The target is a DUF4429 domain-containing protein from Mycobacteroides abscessus.

Target sequence: MTQPVVAKGYNGTIVFDGQTIRIDRAAVAAKLGGLSSVTVPITAVYAVEWAPPSMLTNGHIRLVIPTATGLLPHPLPLPQEPSAVIVTYQHQHRFRDLLSALEFSRQHPSSW

Starting minibinder: MPRRRRKRLRIIAVPNPEDPNKYDIFFIDDDGNEGTLVGIDPRDEADLRRMLREFARMAREEYRARGYEVDPIEIIIR

The two are predicted to dock like this:
């Protein structure tokens, strides 16, 4: 088993083992937003949205996960968005490997 | 005076919840944009204020590069 990719953001930590994505919500900022930890398979992710941060403007990573009927959910404000993690300027480098791993896994489904 | 592209920025230093000797710095403008620097470690209050003045200078320069003029920046230490 290869070691999972871990990226700690401002209001959550994303852990990806190649098949499953966990968003861990232990941070104070996550609790203020009413967020709980979630786990989703990579196969459920329609798209990964990345907004790079700057010093003046936080960024984010958001998992676009269709509903059971195939509809794309309407985004919530980032502090309350269950499928997103806020990324600060200082921490953006932590997400480099995660973004690469997610893109690779979406292009090369593990069942092949 | 031409109407446009002015920003009002607040820079707020808050003790870090995991280490009260460190500060998290929030940059909040009047359009709802928010930036954060985590775990800034000043030697004392004078050093913190020096750092915040430098952050304000940098923020003004960045806004100007984006085409905005910035009102005097409000600095708040909690």
């Amino acid at each position: 088993m290869t070691q999972p990719v871990v990226a700690k953001g401002y209001n959550g930590t994303i852990v990806f083992d190649g098949q499953t994505i966990r968003i861990d919500r232990a941070a104070v900022a996550a609790k203020l937003g009413g967020l709980s930890s979630v786990t989703v398979p990579i196969t459920a992710v329609y798209a990964v949205e990345w907004a790079p941060p700057s010093m003046l403007t936080n960024g984010h990573i958001r998992l676009v996960i269709p509903t059971a009927t195939g509809l794309l959910p309407h985004p919530l404000p980032l502090p309350q968005e269950p499928s997103a993690v806020i990324v600060t300027y200082q921490h953006q480098h932590r997400f480099r490997d995660l973004l690469s791993a997610l893109e690779f896994s979406r292009q090369h489904p593990s069942s092949w | 005076m031409p109407r446009r592209r002015r920003k009002r920025l607040r820079i707020i230093a808050v003790p870090n919840p995991e280490d009260p000797n460190k500060y998290d710095i929030f940059f909040i403008d009047d359009d709802g944009n928010e930036g954060t620097l985590v775990g800034i470690d000043p030697r004392d209050e004078a050093d913190l204020r020096r750092m915040l003045r430098e952050f304000a200078r940098m923020a003004r320069e960045e806004y100007r590069a984006r085409g905005y003029e910035v009102d005097p920046i409000e600095i708040i230490i909690r």

All complexes described here are modeled, and their binding outcomes are predicted rather than measured.

Problem. The first round edits the starting binder: Val38 to Ile and Ala59 to Leu. Val38, on the third strand, packs against target Tyr10 and hydrogen-bonds through its backbone to target Gln90. Ala59, in the helix, grazes target Met55 and Leu56. What happens?

Solution. The result is a large predicted loss, with no reliable binding position. Both side chains grow, so crowding is plausible at either site. The start remains the running best.

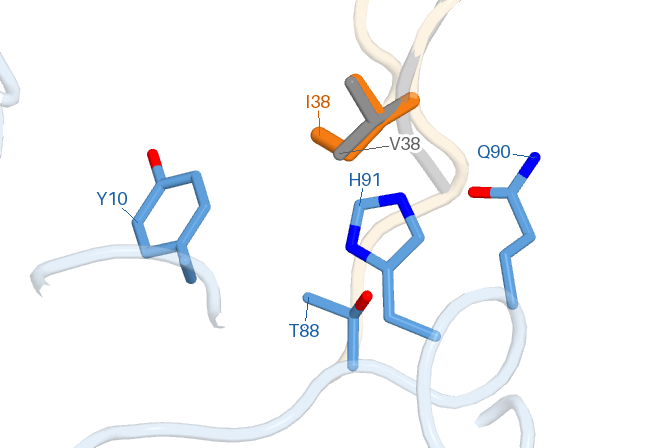
Val38 to Ile, overlaid on the earlier pose near target Tyr10 and Gln90, with the old side chain gray, the new one orange and target residues blue. Throughout, dashed lines are the polar contacts of just the one model drawn; the discussion ignores those that don't recur across predictions.

Problem. On the binder's third strand, Glu34 goes to Gln and Ile40 to Ala. Glu34 hydrogen-bonds through its backbone to target Asn58, and Ile40 brushes target Gln90. How does the design fare?

Solution. Predicted binding is much weaker, and no convincing complex emerges. Gln could make the same backbone bonds, so the contacts do not explain this. Both edits are dropped.

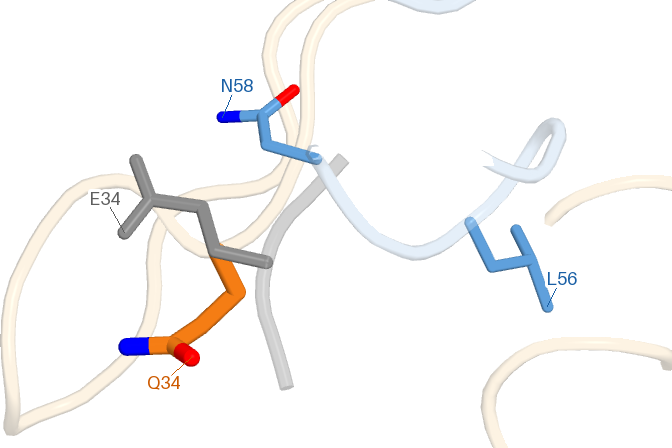
Gln replacing Glu34, beside target Leu56 and Asn58.

Problem. Binder Gly35, which shares a backbone hydrogen bond with target Leu56, goes to Ala. In the helix, Tyr63, resting against that same leucine, goes to Met. What is the effect?

Solution. Predicted affinity is higher, making this the running best. Ala35 packs against target Leu56 and Thr57 in place of the backbone bond, Met63 still meets Leu56, and binder Leu37 loses its packing with target Gln90. The added methyl may fill a small gap, though neither edit is tested alone.

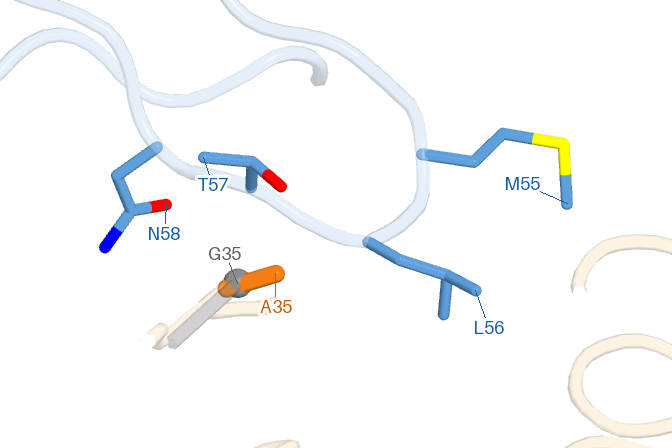
Gly35 to Ala, with target Met55, Leu56, Thr57 and Asn58.

Problem. The next edits are Glu18 to Asp, Phe27 to Leu and Leu37 to Phe. Glu18, in a loop, has no lasting target contact. Phe27, on the second strand, now only skims target Leu56, and Leu37 skims target Gln90. Which way does the prediction move?

Solution. It shows a gain, and all three edits carry forward. Leu27 packs against target Leu56 and Phe37 against target Met55 and Tyr89, while Asp18 stays clear. Moving the aromatic ring may suit this hydrophobic patch, but the credit cannot be divided.

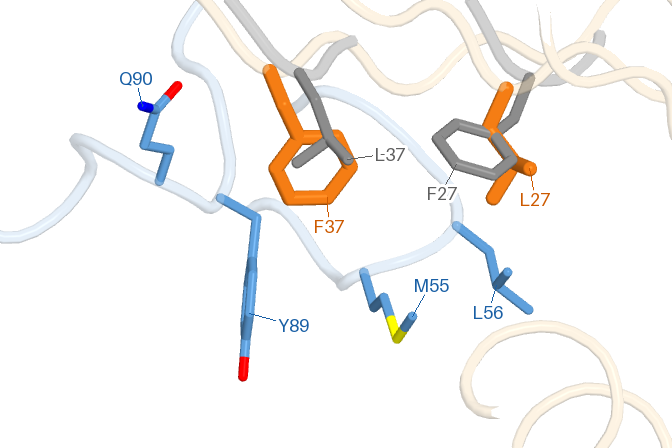
Leu37 to Phe and Phe27 to Leu, with target Met55, Leu56, Tyr89 and Gln90.

Problem. Binder Phe26, on the second strand and just reaching target Tyr10, goes to Tyr. Ala35, against target Leu56 and Thr57, goes to Ser. What do the hydroxyls do?

Solution. They are predicted to destabilize the complex and are discarded. Ser35 keeps the packing and hydrogen-bonds to the backbone of target Met55, Tyr26 stays marginal, and binder Pro17 loses contact with target Val28. The new bond may not repay the cost of taking a hydroxyl out of water.

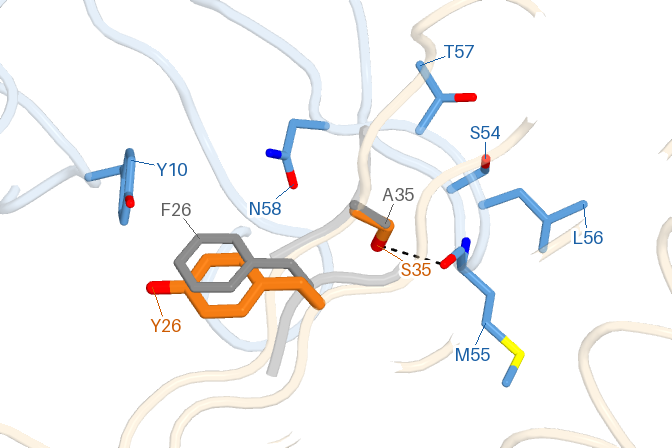
Ala35 to Ser and Phe26 to Tyr, with target Tyr10, Met55, Leu56 and Thr57.

Problem. This round changes Pro17 to Phe, Val38 to Arg and Ala59 to Met. Pro17 lies in a loop against target Val28, Val38 meets target Tyr10 and Gln90, and Ala59 grazes target Met55 and Leu56. What follows?

Solution. Predicted affinity is far lower, with no dependable placement, so nothing is kept. As in round one, positions 38 and 59 grow together, and either could be short of room.

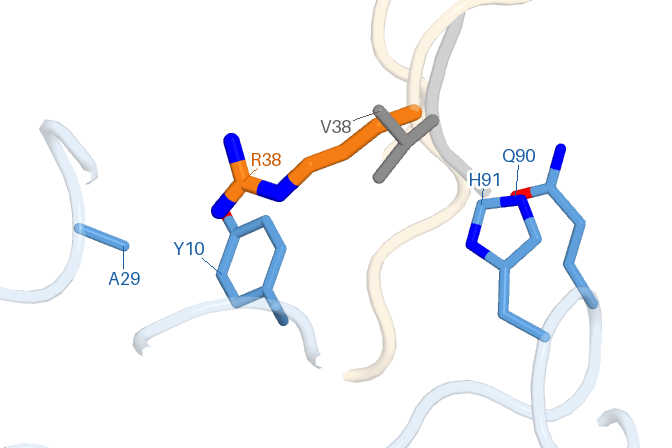
Val38 to Arg, overlaid on the earlier pose near target Tyr10, Ala29 and Gln90.

Problem. Binder Ala35, against target Leu56 and Thr57, goes to Ile. Its neighbor Thr36 goes to Glu; the threonine packs against target Tyr10 and hydrogen-bonds to target Asn58 through both backbone and side chain. How does the complex respond?

Solution. The pair is predicted to destabilize it severely, leaving its arrangement uncertain. Ile may overfill a small space, and Glu replaces the bonding hydroxyl with a longer, charged group. The running best stands.

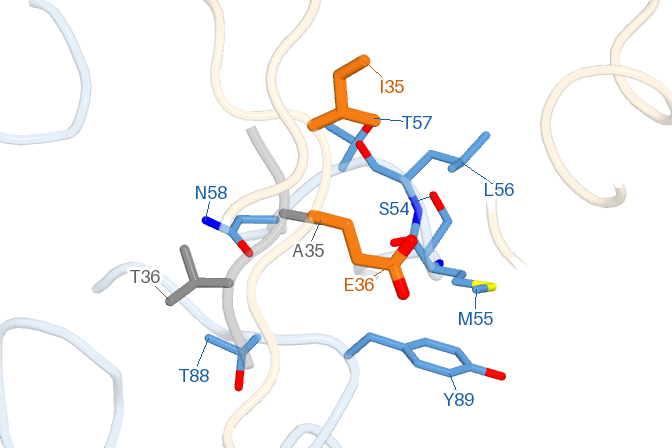
Thr36 to Glu and Ala35 to Ile, overlaid on the earlier pose near target Leu56, Thr57 and Asn58.

Problem. Binder Leu27, touching target Leu56, goes to Tyr, and Thr36, partner of target Tyr10 and Asn58, goes to Leu. What is the outcome?

Solution. A large predicted loss rules these out, and the binder finds no clear position. Leu cannot make the threonine's side-chain hydrogen bond, a likely cost, although Tyr27 may contribute.

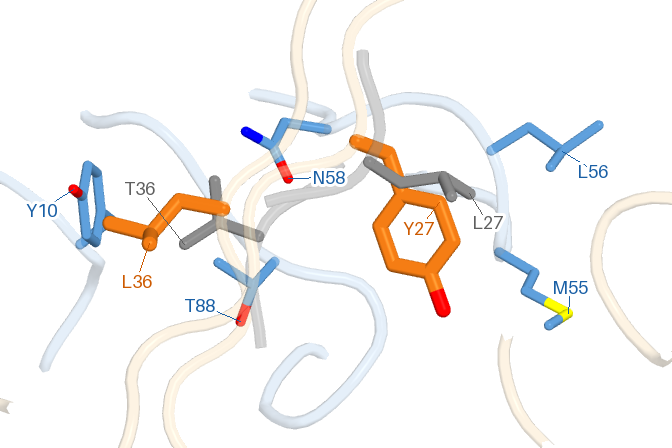
Thr36 to Leu and Leu27 to Tyr, overlaid on the earlier pose near target Tyr10, Leu56 and Asn58.

Problem. In the binder's helix, Met63, against target Leu56, returns to Tyr. Ala65, with no persistent target contact, goes to Lys. What changes?

Solution. Predicted binding is stronger, and this becomes the running best. Tyr63 packs against target Leu56, Lys65 makes no steady contact, and binder Phe37 eases off target Met55. The ring may cover the leucine better than Met does. If so, the gain in round three probably came from Ala35.

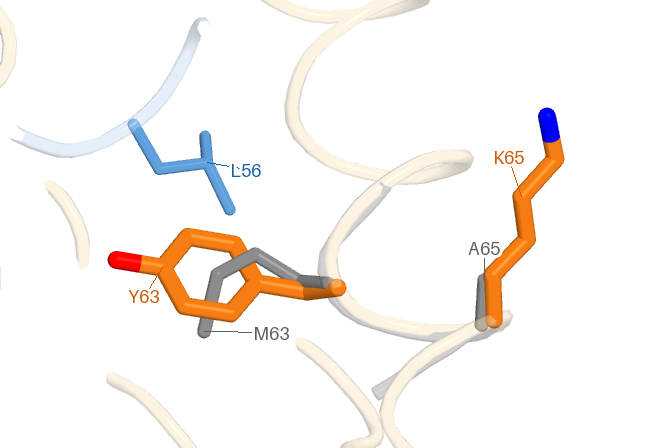
Met63 to Tyr and Ala65 to Lys, with target Leu56.

Problem. Two binder loop residues change: Pro17, against target Val28, to Leu, and Asn21, away from the target, to Ser. What does the prediction show?

Solution. Predicted affinity is about the same, so the running best stays. Leu17 also packs against target Val28, and Ser21 stays clear. Either nonpolar residue seems to serve at position 17.

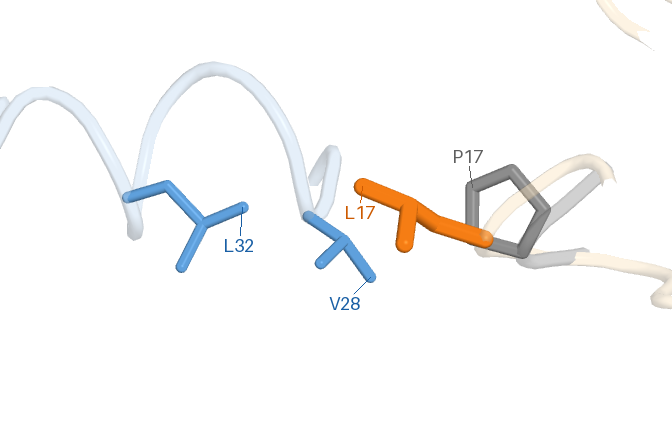
Pro17 to Leu, with target Val28 and Leu32.

Problem. Binder Asn21, which lacks a steady contact, goes to Ser, this time with Val38 to Ser. Val38 packs against target Tyr10 and bonds through its backbone to target Gln90. What results?

Solution. Predicted binding is essentially unchanged, and neither edit is adopted. Ser38 preserves both interactions, while Ser21 remains apart. Compact size may matter more than hydrophobicity at position 38, since a backbone bond needs no particular side chain.

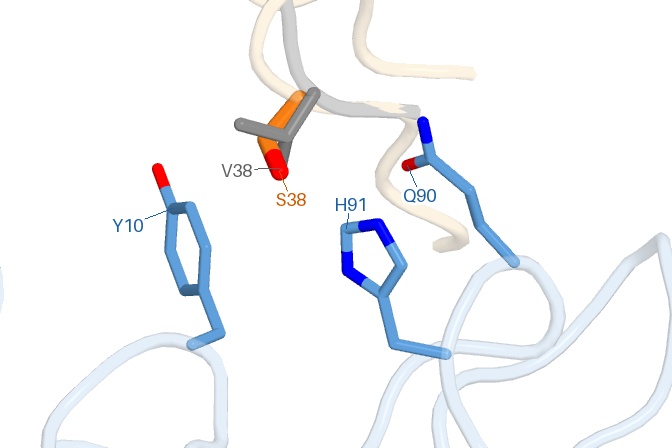
Val38 to Ser, with target Tyr10, Gln90 and His91.

Problem. The edits are Glu34 to Leu, Phe37 to Leu and Tyr63 to Ile. Glu34's backbone bonds to target Asn58, Phe37 lightly touches target Met55, Tyr89 and Gln90, and Tyr63 meets target Leu56. How do they fare?

Solution. They bring a large predicted loss and no trustworthy complex, so they are dropped. Removing both rings may thin the hydrophobic contact, but losing Glu34 is also a suspect.

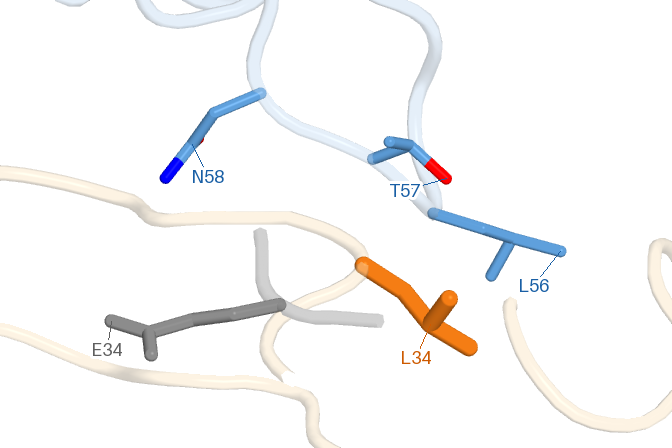
Glu34 to Leu, overlaid on the earlier pose near target Leu56, Thr57 and Asn58.

Problem. Binder Pro17, against target Val28, goes to Gly. Phe26, now packed against target Tyr10, goes to Tyr, and Ala35, against target Leu56 and Thr57, goes to Ile. What is expected?

Solution. Predicted binding is far weaker, with the binder's placement unresolved. Ile35 and Tyr26 have each appeared in an earlier loss, and Gly may loosen the loop while giving up its packing. None carries forward.

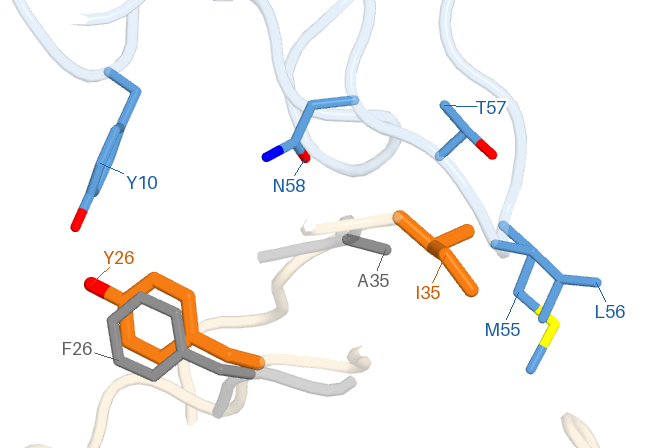
Ala35 to Ile and Phe26 to Tyr, overlaid on the earlier pose near target Tyr10, Leu56 and Thr57.

Problem. This round makes Phe26 to Tyr, Glu34 to Arg and Ala59 to Leu. The old residues respectively pack against target Tyr10, bond to target Asn58, and graze target Met55 and Leu56. What happens?

Solution. Predicted affinity falls steeply, and no binding mode is credible. Reversed charge at position 34, bulk at 59 or the hydroxyl at 26 could be responsible. The running best holds.

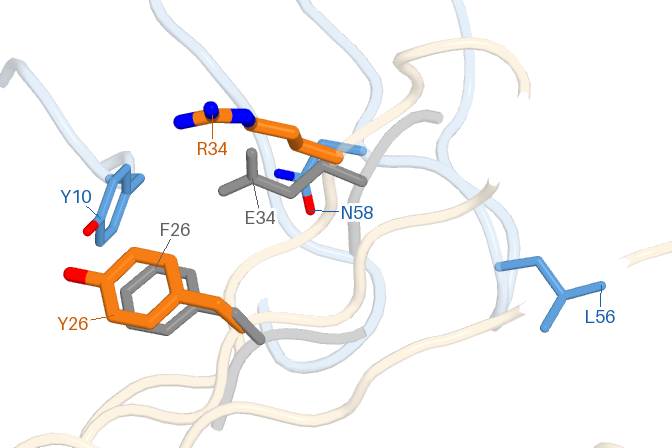
Glu34 to Arg and Phe26 to Tyr, overlaid on the earlier pose near target Tyr10, Leu56 and Asn58.

Problem. Binder Glu34, bonded to target Asn58, goes to Leu. In the helix, Ala59, near target Met55 and Leu56, goes to Glu, and Glu62, against Leu56, goes to Asp. What is the effect?

Solution. The edits are predicted to destabilize the complex greatly, giving no reliable structure, and are set aside. Glu59 would put a charge beside hydrophobic residues, and the shorter Asp62 may not reach the target's leucine.

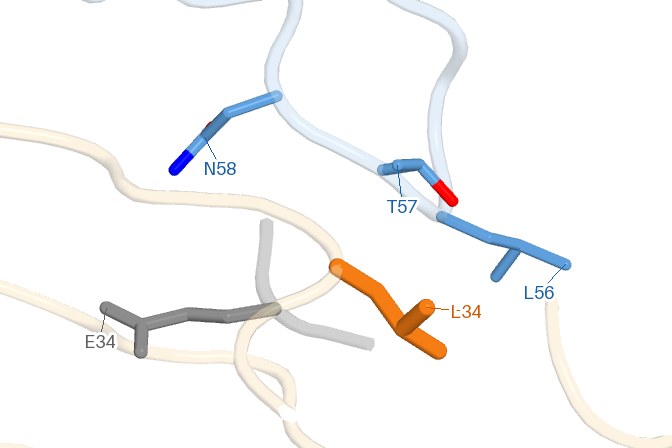
Glu34 to Leu, overlaid on the earlier pose beside target Leu56, Thr57 and Asn58.

Problem. Binder Asp18, without a lasting target contact, goes to Thr, and Ala35, against target Leu56 and Thr57, goes to Phe. How does the design respond?

Solution. The predicted loss is large, no clear complex forms in the model, and the edits are dropped. Phe35 is the likelier cause: like Ile, it probably needs more room than the site offers.

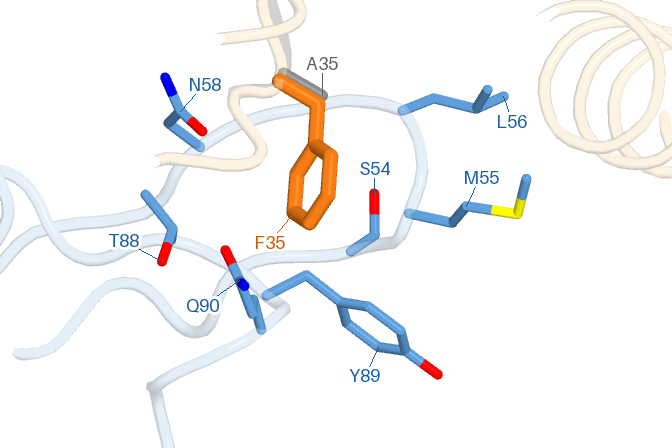
Ala35 to Phe, overlaid on the earlier pose near target Met55, Leu56, Asn58 and Thr88.

Problem. Binder Val14, on the first strand, goes to Ala, alongside Pro17 to Leu and Asn21 to Ser. Of the old residues, only Pro17 has a steady contact, with target Val28. What follows?

Solution. There is a predicted gain, and all three edits are kept. Leu17 packs against target Val28, while Ala14 and Ser21 stay clear. Binder Asp18 now also packs against Val28 and hydrogen-bonds to its backbone. The two loop edits made little difference in round ten, so Ala14 tips the result, perhaps by letting the loop settle closer to the target.

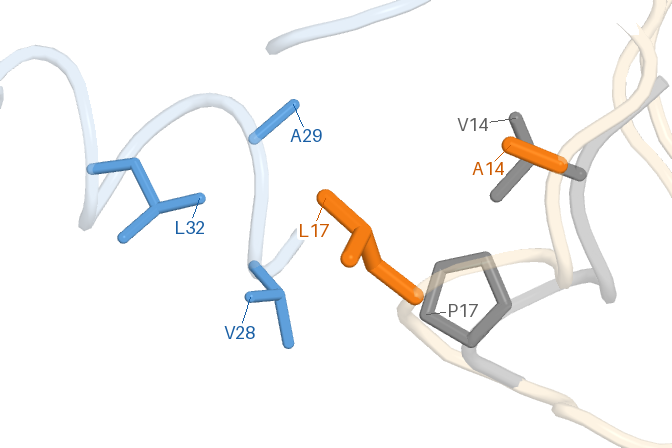
Pro17 to Leu and Val14 to Ala, with target Val28, Ala29 and Leu32.

This last design is the best overall, with a confidently modeled interface and far stronger predicted binding than the start.

Final sequence: MPRRRRKRLRIIAAPNLDDPSKYDIFLIDDDGNEATFVGIDPRDEADLRRMLREFARMAREEYRKRGYEVDPIEIIIR

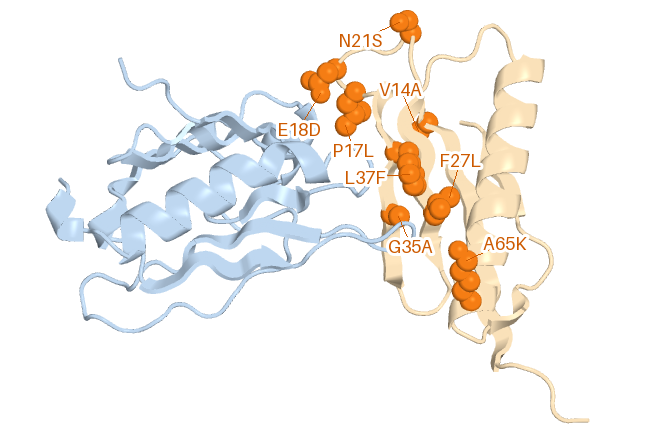
The final complex, with the target pale blue, the binder pale orange and side chains that differ from the start as orange spheres.

The predictions favor a binder whose third strand lies closely along the target. They favor Ala at binder position 35, against target Leu56 and Thr57; Thr at 36, meeting target Tyr10 and hydrogen-bonding to Asn58; and compact Val or Ser at 38, its backbone bonded to target Gln90. Glu34 is worth keeping, although its backbone bonding to target Asn58 does not explain the preference.

The target's Met55 and Leu56 call for nonpolar cover, supplied by binder Met58, Tyr63 and the carbon chains of Glu62 and Arg66. Leu27 and Phe37 arrive with a gain but are not among the final design's main contacts. At target Val28, the predictions favor a nonpolar residue at binder position 17 and a hydrogen-bonding Asp18, apparently helped by the small Ala14.

They disfavor bulk at binder positions 35, 38 and 59, replacement of Glu34 or Thr36, and Tyr at 26. Each appears only in combination with other edits, so these cautions rest on recurring patterns rather than isolated tests.